Nanobody edits against hydrogenase maturation factor HypA

The target is hydrogenase maturation factor HypA from a Clostridiales bacterium.

Target sequence: MRGGPGRRWVRVGSFPSLIIDRFSGGGTTHELGLMDQILRAIRESAAAEGVTRVKTVALVVGRRSGALPDALRFAFEVLTAGGEAGDGDADGSGDGSAADETARLFRGARLIIEEPPVRARCRRCGLEYGEDDGDAATNWAFLCPRCGAGAPEFISGRELRVEFYEGE

Starting nanobody, numbered sequentially along the chain: EVQLAESGGGLVEPGGSLRLSCAASGRTFGIYSMGWGRQAPGKQRELVATIYFSGYIKYVDSVKGRFTISRDNAKNTVYLQMNSLKPEDTAVYYCNARLYTNGGTTEESWGQGTQVTVSS

The two are predicted to dock like this:
């Protein structure tokens, strides 16, 4: 049992099967697909953990992840808005689809997003540098400030993962 | 909404140390990014240290190496250890809690502040 009293807190970093495909392209359609994968992965975890209602979804989305946080927020609202509060499936129009189950599981849930800054290590000279050590807005190629080499090893800023969800 | 109460401020000589504490009430503390801001007379409040819900920590340059932020989620408390204090660190220090929600709106709370004065 994880989390505070009367709630379950599931840290998804302990569930390596939650893999998000981030190579689908850009734009709002891209984030809809990413969010769909995220919500499906959480639904699978929630079923295994006995969670019937998710209250909070926490993501870590790096600035070089290929996903835009505002588009992810929009996608979350779209994909979780299809379920009505209450017992709307009694009229026979609900068919128990994955979308209906997702909407019921996430009804009223909040999405929170952490956006780590970009940090990198120069492959040529070994210097660690990042947005918080220099002018990242003018260094769009992310060149090493000491030796000018490109194509660094990124330490942070490319994350796209579920950190945890909280539910009951 | 989370409520925040700071403590640990005081008068200290240059080079001295203080430890600030901030107790949070009411909510699951672990979902917040926590921080410390300060406001010197005649200046705007600046956030000087942040500890995010993932554990990532950020400092402004003027305090790096001297200040350490930490959190204890079991006690709903965030701390700021301030070492090698300088007169320029004199300010009212405020605890901050921030949560970015699905509507794009940041839930943000500040404490009432605790005075830190560094003078000989």
């Amino acid at each position: 049992m994880r989390g505070g009293p009367g709630r379950r807190w599931v840290r998804v970093g302990s569930f390596p099967s939650l893999i998000i495909d981030r190579f689908s392209g850009g734009g709002t359609t891209h984030e809809l697909g990413l969010m769909d994968q995220i919500l499906r992965a959480i639904r699978e975890s929630a079923a295994a953990e006995g969670v019937t209602r998710v209250k909070t979804v926490a993501l870590v989305v790096g600035r070089r992840s290929g996903a835009l946080p505002d588009a992810l927020r929009f996608a979350f609202e779209v994909l979780t808005a299809g379920g009505e509060a209450g017992d709307g499936d009694a009229d026979g129009s609900g068919d128990g689809s994955a979308a209906d189950e997702t909407a019921r599981l996430f009804r009223g849930a909040r999405l929170i997003i952490e956006e780590p800054p970009v940090r990198a290590r120069c492959r040529r000279c070994g210097l660690e540098y990042g947005e918080d050590d220099g002018d990242a807005a003018t260094n769009w190629a992310f060149l090493c400030p000491r030796c000018g080499a490109g194509a660094p090893e990124f330490i942070s800023g490319r994350e796209l993962r579920v950190e945890f969800y909280e539910g009951e | 909404e989370v409520q925040l109460a700071e403590s640990g401020g005081g008068l200290v000589e240059p080079g001295g140390s203080l430890r600030l504490s901030c107790a949070a009430s009411g909510r699951t503390f672990g979902i917040y990014s926590m921080g410390w801001g300060r406001q010197a007379p005649g200046k705007q409040r600046e956030l000087v240290a942040t500890i995010y819900f993932s554990g990532y920590i950020k400092y402004v340059d003027s305090v790096k190496g001297r200040f350490t932020i930490s959190r204890d989620n079991a006690k709903n408390t965030v701390y700021l250890q301030m070492n090698s204090l300088k007169p320029e660190d004199t300010a009212v220090y405020y605890c901050n809690a921030r949560l970015y929600t699905n509507g794009g709106t940041t839930e943000e709370s500040w404490g009432q502040g605790t005075q830190v004065t560094v003078s000989s």

All structures and outcomes here come from computed predictions, not from measurements of binding.

Step 1. The binder with Y56L is predicted to be a weaker hit than the starting design. Tyr56, in the binder's CDR2, rests against Pro117 in a target loop. Leucine is also hydrophobic but shorter, and the variant has no reliable placement on the target, so its contacts cannot settle the cause. The edit is dropped.

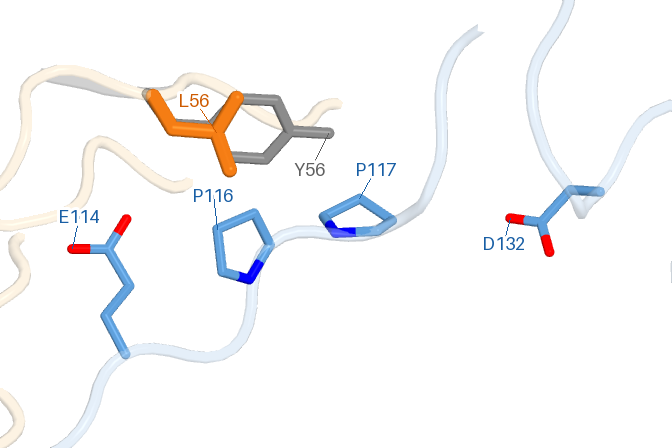
Y56L near target Glu114, Pro116 and Pro117, with the old side chain in gray, the new one in orange and target residues in blue. Each close-up shows one of several predicted models, with close polar atoms joined by dashes; some don't hold up in repeat predictions, and the text doesn't count them.

Step 2. With Y52L and L99I, predicted binding comes out weaker than for the best design so far. Tyr52 in CDR2 lies against target Glu114, and Leu99 in CDR3 against Ile112 on the same strand. One edit removes an aromatic ring, and the other moves a branch closer to the backbone. The complex becomes uncertain, and either could be responsible. Neither is kept.

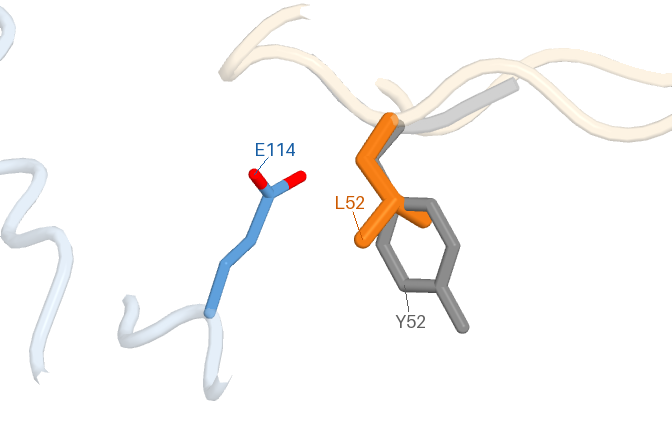
Y52L beside target Glu114.

Step 3. The computed outcome of G30N, I31R and Y56V is a loss of binding. In CDR1, Gly30 grazes target Trp9 and Ile31 packs against Phe164. Arginine may suit that aromatic neighbor less well than isoleucine does, but position 30 also gains a side chain and position 56 shrinks. No clear binding mode emerges, and all three edits are discarded.

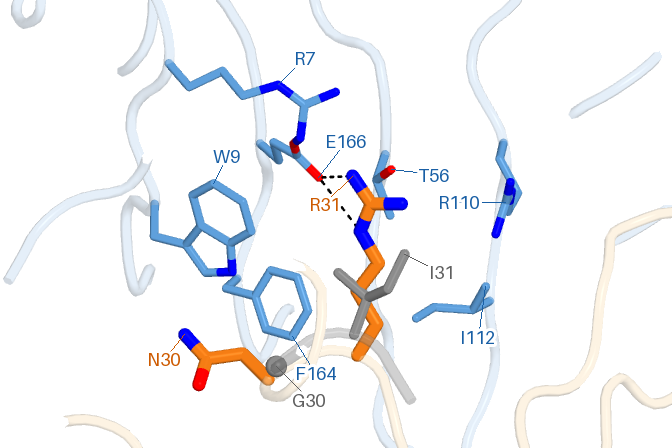
I31R and G30N near target Trp9, Arg110, Ile112 and Phe164.

Step 4. For the Y56W, L99Q and N102Q variant, the modelled interface binds worse. Asn102 in CDR3 hydrogen-bonds to the backbone of target Ala109, lies against Arg110 and Leu111, and pairs backbone to backbone with Leu111. Glutamine's extra length could misplace the amide, while Gln99 puts a polar group where leucine meets target Ile112. With position 56 also enlarged and no dependable pose, these remain possibilities. The set is dropped.

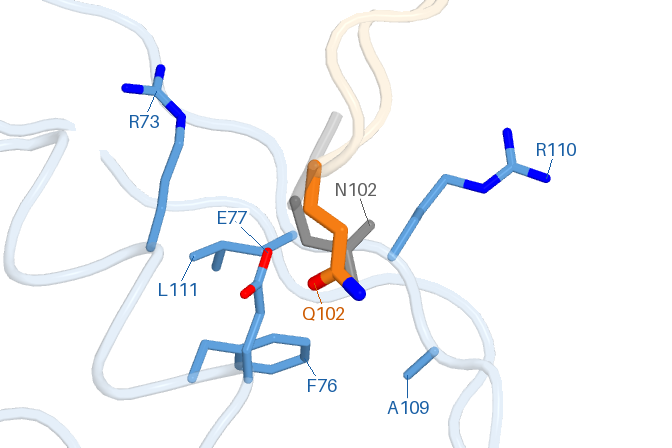
N102Q among target Arg73, Phe76, Glu77, Ala109, Arg110 and Leu111.

Step 5. Predicted affinity after T101S stands level with that of the best design so far. Thr101 in CDR3 only brushes target Arg73, Leu111 and Ile112, whereas Ser101 settles against Arg110. Threonine's methyl group appears to matter little here. With no clear gain, Thr101 stays.

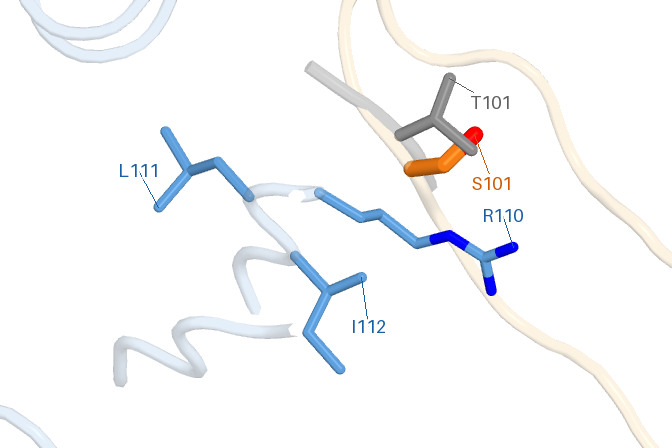
T101S beside target Arg110, Leu111 and Ile112.

Step 6. S54Y gives a weaker predicted hit than the best design so far. Ser54 in CDR2 hydrogen-bonds to target Glu114 through both side chain and backbone. Tyrosine keeps a hydroxyl but carries it much farther out, on a bulky ring. The variant cannot be placed with confidence, which suggests that this site needs serine's short reach. Ser54 is retained.

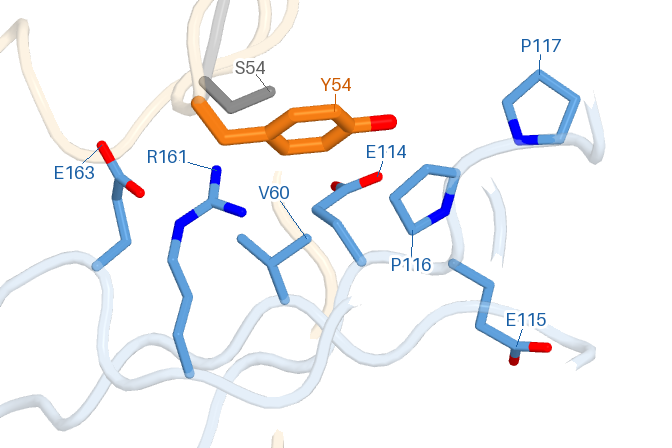
S54Y near target Val60, Glu114, Pro116 and Glu163.

Step 7. With G30H, S54E and E107L, binding is expected to be weaker than for the best design so far. Glu54 would replace a hydrogen-bond donor with a negative charge beside target Glu114, a plausible source of repulsion. His30 adds bulk near target Trp9, while the binder's Glu107 has no lasting contact to lose. The pose is unresolved and the effects cannot be separated. None is carried forward.

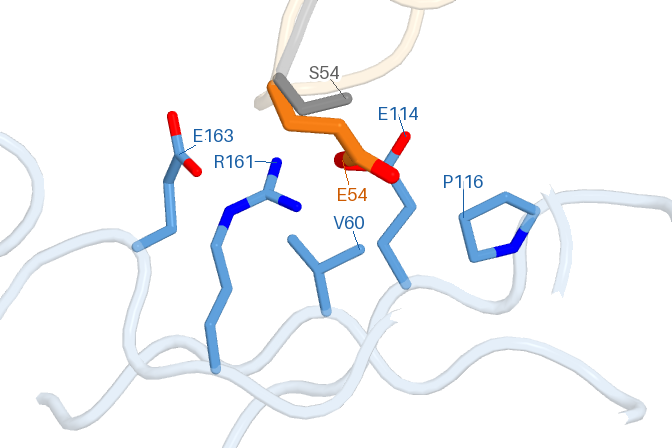
S54E laid onto the earlier design's pose, near target Glu114, Arg161 and Glu163.

Step 8. The predicted result of F53W and Y100P is a loss of binding. Phe53 in CDR2 sits against target Ala58, Ile112, Glu114, Glu163 and Phe164, spanning several strands. Tyr100 in CDR3 only skims Arg73 and Leu111 through Ile113. Tryptophan could crowd the first site and proline could distort CDR3, but there is no trustworthy pose to check. Both are dropped.

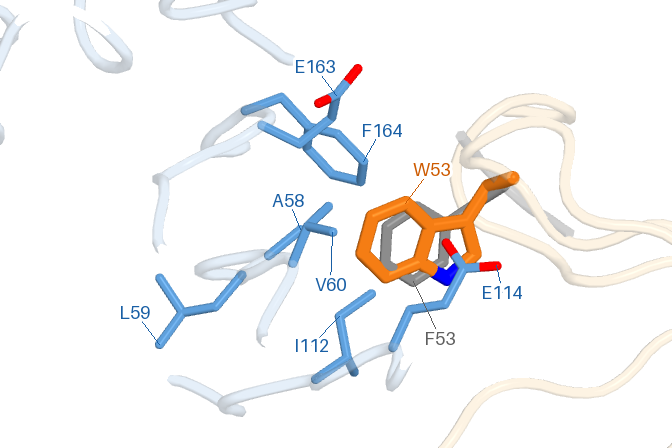
F53W among target Ala58, Val60, Ile112, Glu114 and Phe164.

Step 9. For F53W alone, the interface is predicted to bind worse. The larger ring is enough to leave the complex poorly defined without the proline. The surface between target Ala58, Ile112 and Phe164 probably fits phenylalanine too closely to accept an indole. Phe53 stays.

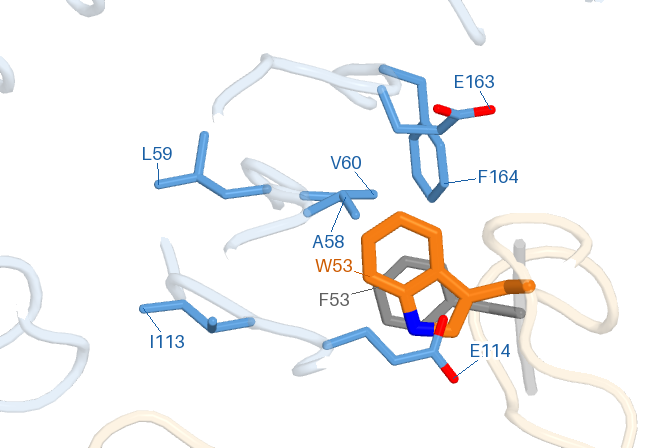
F53W near target Ala58, Leu59, Val60, Ile113 and Phe164.

Step 10. Computed affinity after Y52F and N102D stands below that of the best design so far. Phe52 removes the hydroxyl from the ring lying on target Glu114. Asp102 keeps asparagine's size but cannot donate a side-chain hydrogen bond, which may matter beside the backbone of target Ala109. No convincing pose separates the two effects, and neither edit is kept.

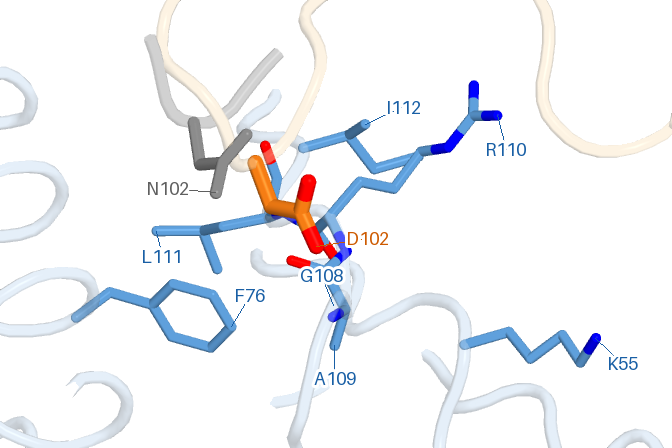
N102D laid onto the earlier design's pose, near target Phe76, Ala109, Arg110 and Leu111.

Step 11. The binder with F53R, Y100E and T101Y is modelled as a weaker hit than the best design so far. Arg53 might pair with target Glu114 or Glu163, but it gives up the ring that covers Ile112 and Phe164. The other edits add charge and bulk to lightly contacting CDR3 positions. The docking is uncertain, so the lost ring is only a suspect. All three are discarded.

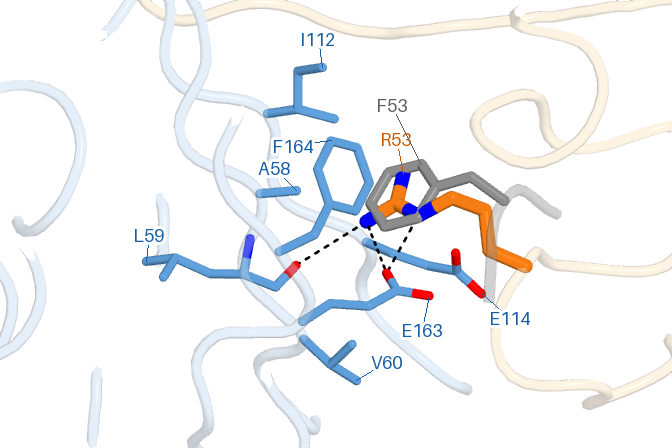
F53R among target Ala58, Ile112, Glu114, Glu163 and Phe164.

Step 12. With S54F and Y100W, predicted binding comes out weaker than for the best design so far. Phe54 has no hydroxyl to offer target Glu114, and Trp100 enlarges a side chain that makes only glancing contact. The variant finds no well-defined position. This echoes S54Y, though Trp100 may contribute, and both edits are dropped.

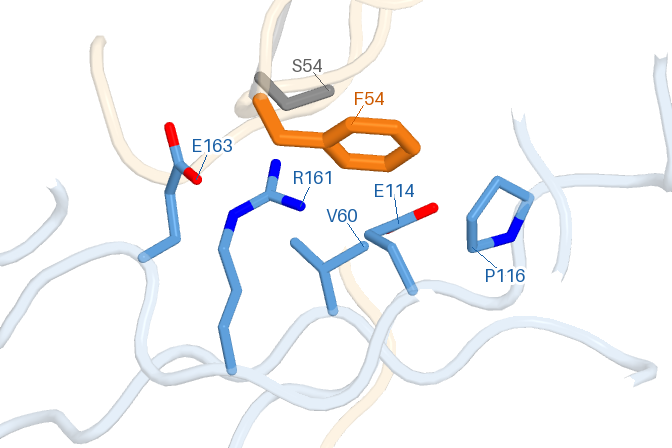
S54F near target Val60, Glu114, Pro116 and Glu163.

Step 13. The computed outcome of Y56L and Y100S is a gain in binding. Leu56 packs against target Pro116, where tyrosine met Pro117. Ser100 still only brushes target Arg73, Leu111 and Ile112. Meanwhile the binder's Phe53 gains contact with Ile113 and a backbone hydrogen bond to Glu114.

Y56L alone fared worse in step 1, so Y100S makes the difference when leucine is present. Removing the CDR3 ring may let the binder seat more closely, although Y100S is untested on its own. Both edits enter the best design so far.

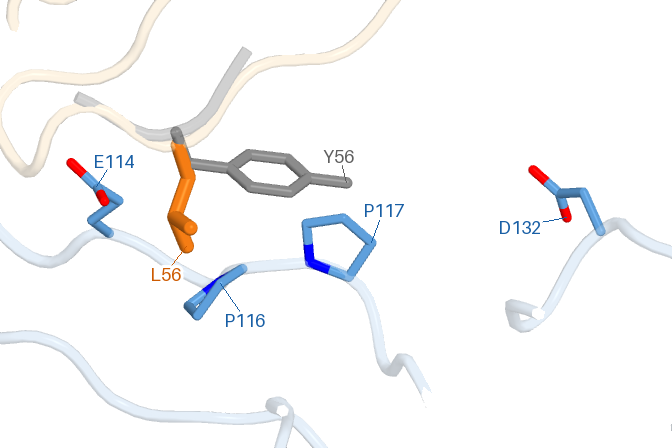
Y56L near target Glu114, Pro116 and Pro117.

Step 14. For the Y52S variant, the modelled interface binds better. Tyr52 lies against target Glu114, whereas Ser52 hydrogen-bonds to it, and the binder's Leu56 now packs on that glutamate too. In exchange, Leu56 leaves Pro116, Phe53 loses its backbone bond to Glu114, and Asn102 loses its bond to the Ala109 backbone. This mixed trade does not fully explain the gain, which may come from the new bond or from reduced bulk. The edit is kept.

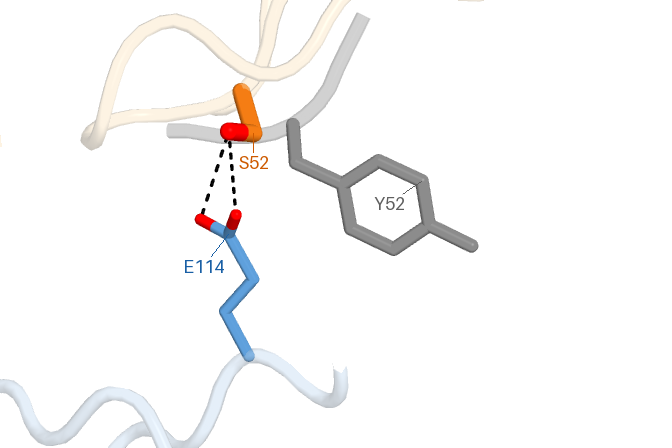
Y52S beside target Glu114.

Step 15. Predicted affinity after I31Y and S54G stands far below that of the best design so far. Ile31 rests on target Phe164, where tyrosine may be too large. Ser54 by now touches Glu163 as well as bonding to Glu114, and glycine removes its hydroxyl while loosening the backbone. No credible pose remains, and the large drop cannot be assigned to one edit. Both are dropped.

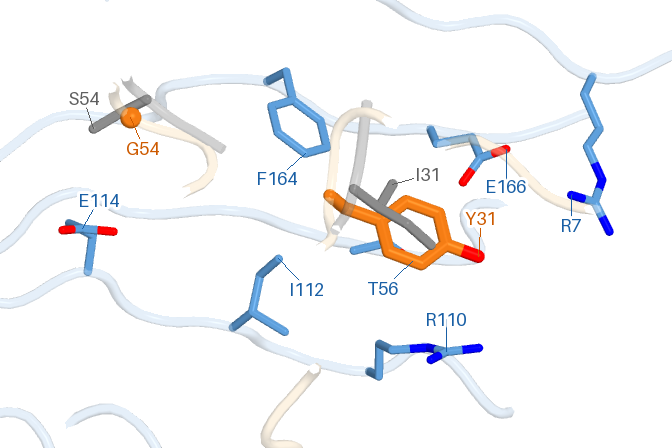
I31Y and S54G near target Arg110, Ile112, Glu114 and Phe164.

Step 16. The binder with S52G, G103V and T105S is predicted to be a stronger hit than the best design so far. Gly52 gives up the hydrogen bond and only grazes target Glu114. In CDR3, Val103 newly brushes Glu77 on a target helix, while position 105 still makes no lasting contact. Elsewhere, Phe53 recovers its backbone bond to Glu114, Leu56 returns to Pro116, and Asn102 gains packing on Phe76. No edit can be credited alone, but the result suggests that small size at position 52 matters more than a hydroxyl. All three are kept.

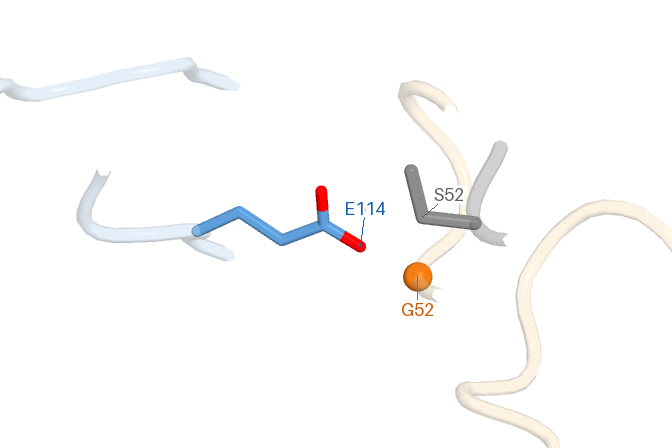
S52G beside target Glu114.

The design from step 16 is the best overall. It carries Y52G, Y56L, Y100S, G103V and T105S, has a confidently modelled interface, and is predicted to bind far better than the start.

Final sequence: EVQLAESGGGLVEPGGSLRLSCAASGRTFGIYSMGWGRQAPGKQRELVATIGFSGLIKYVDSVKGRFTISRDNAKNTVYLQMNSLKPEDTAVYYCNARLSTNVGSTEESWGQGTQVTVSS

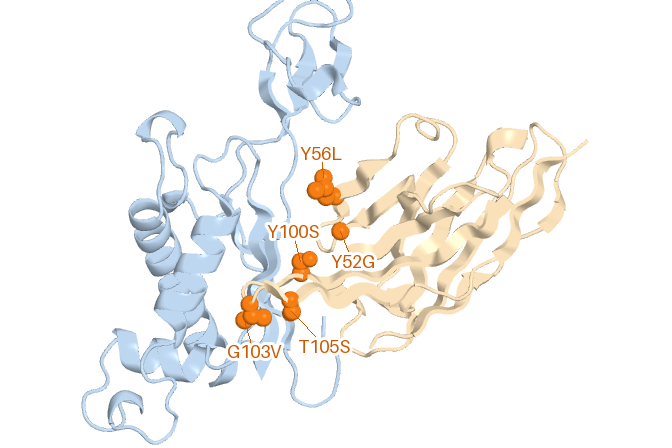
The whole final complex, with the target in pale blue, the binder in pale orange and side chains that differ from the start as orange spheres.

The predictions favor a binder that follows the target strand from Arg110 to Glu114. In CDR2, they favor phenylalanine at 53, covering target Ala58, Leu59, Ile112 through Glu114, Glu163 and Phe164, and serine at 54, hydrogen-bonded to Glu114. In CDR1, hydrophobic Ile31 lies against target Trp9, Arg110, Ile112 and Phe164. In CDR3, Asn102 bonds to target Glu77 and the Leu111 backbone while packing on Arg73 and Phe76, and Thr101 rests on Arg110.

Around these anchors, the predictions favor less bulk: glycine or serine at 52, and leucine at 56 together with serine at 100. They argue most directly against tryptophan at 53, tyrosine at 54, and leucine at 56 while Tyr100 remains. Other replacements at 53 and 54, and those at 30, 31, 99 and 102, fare worse only in combinations, so they call for caution without being individually ruled out.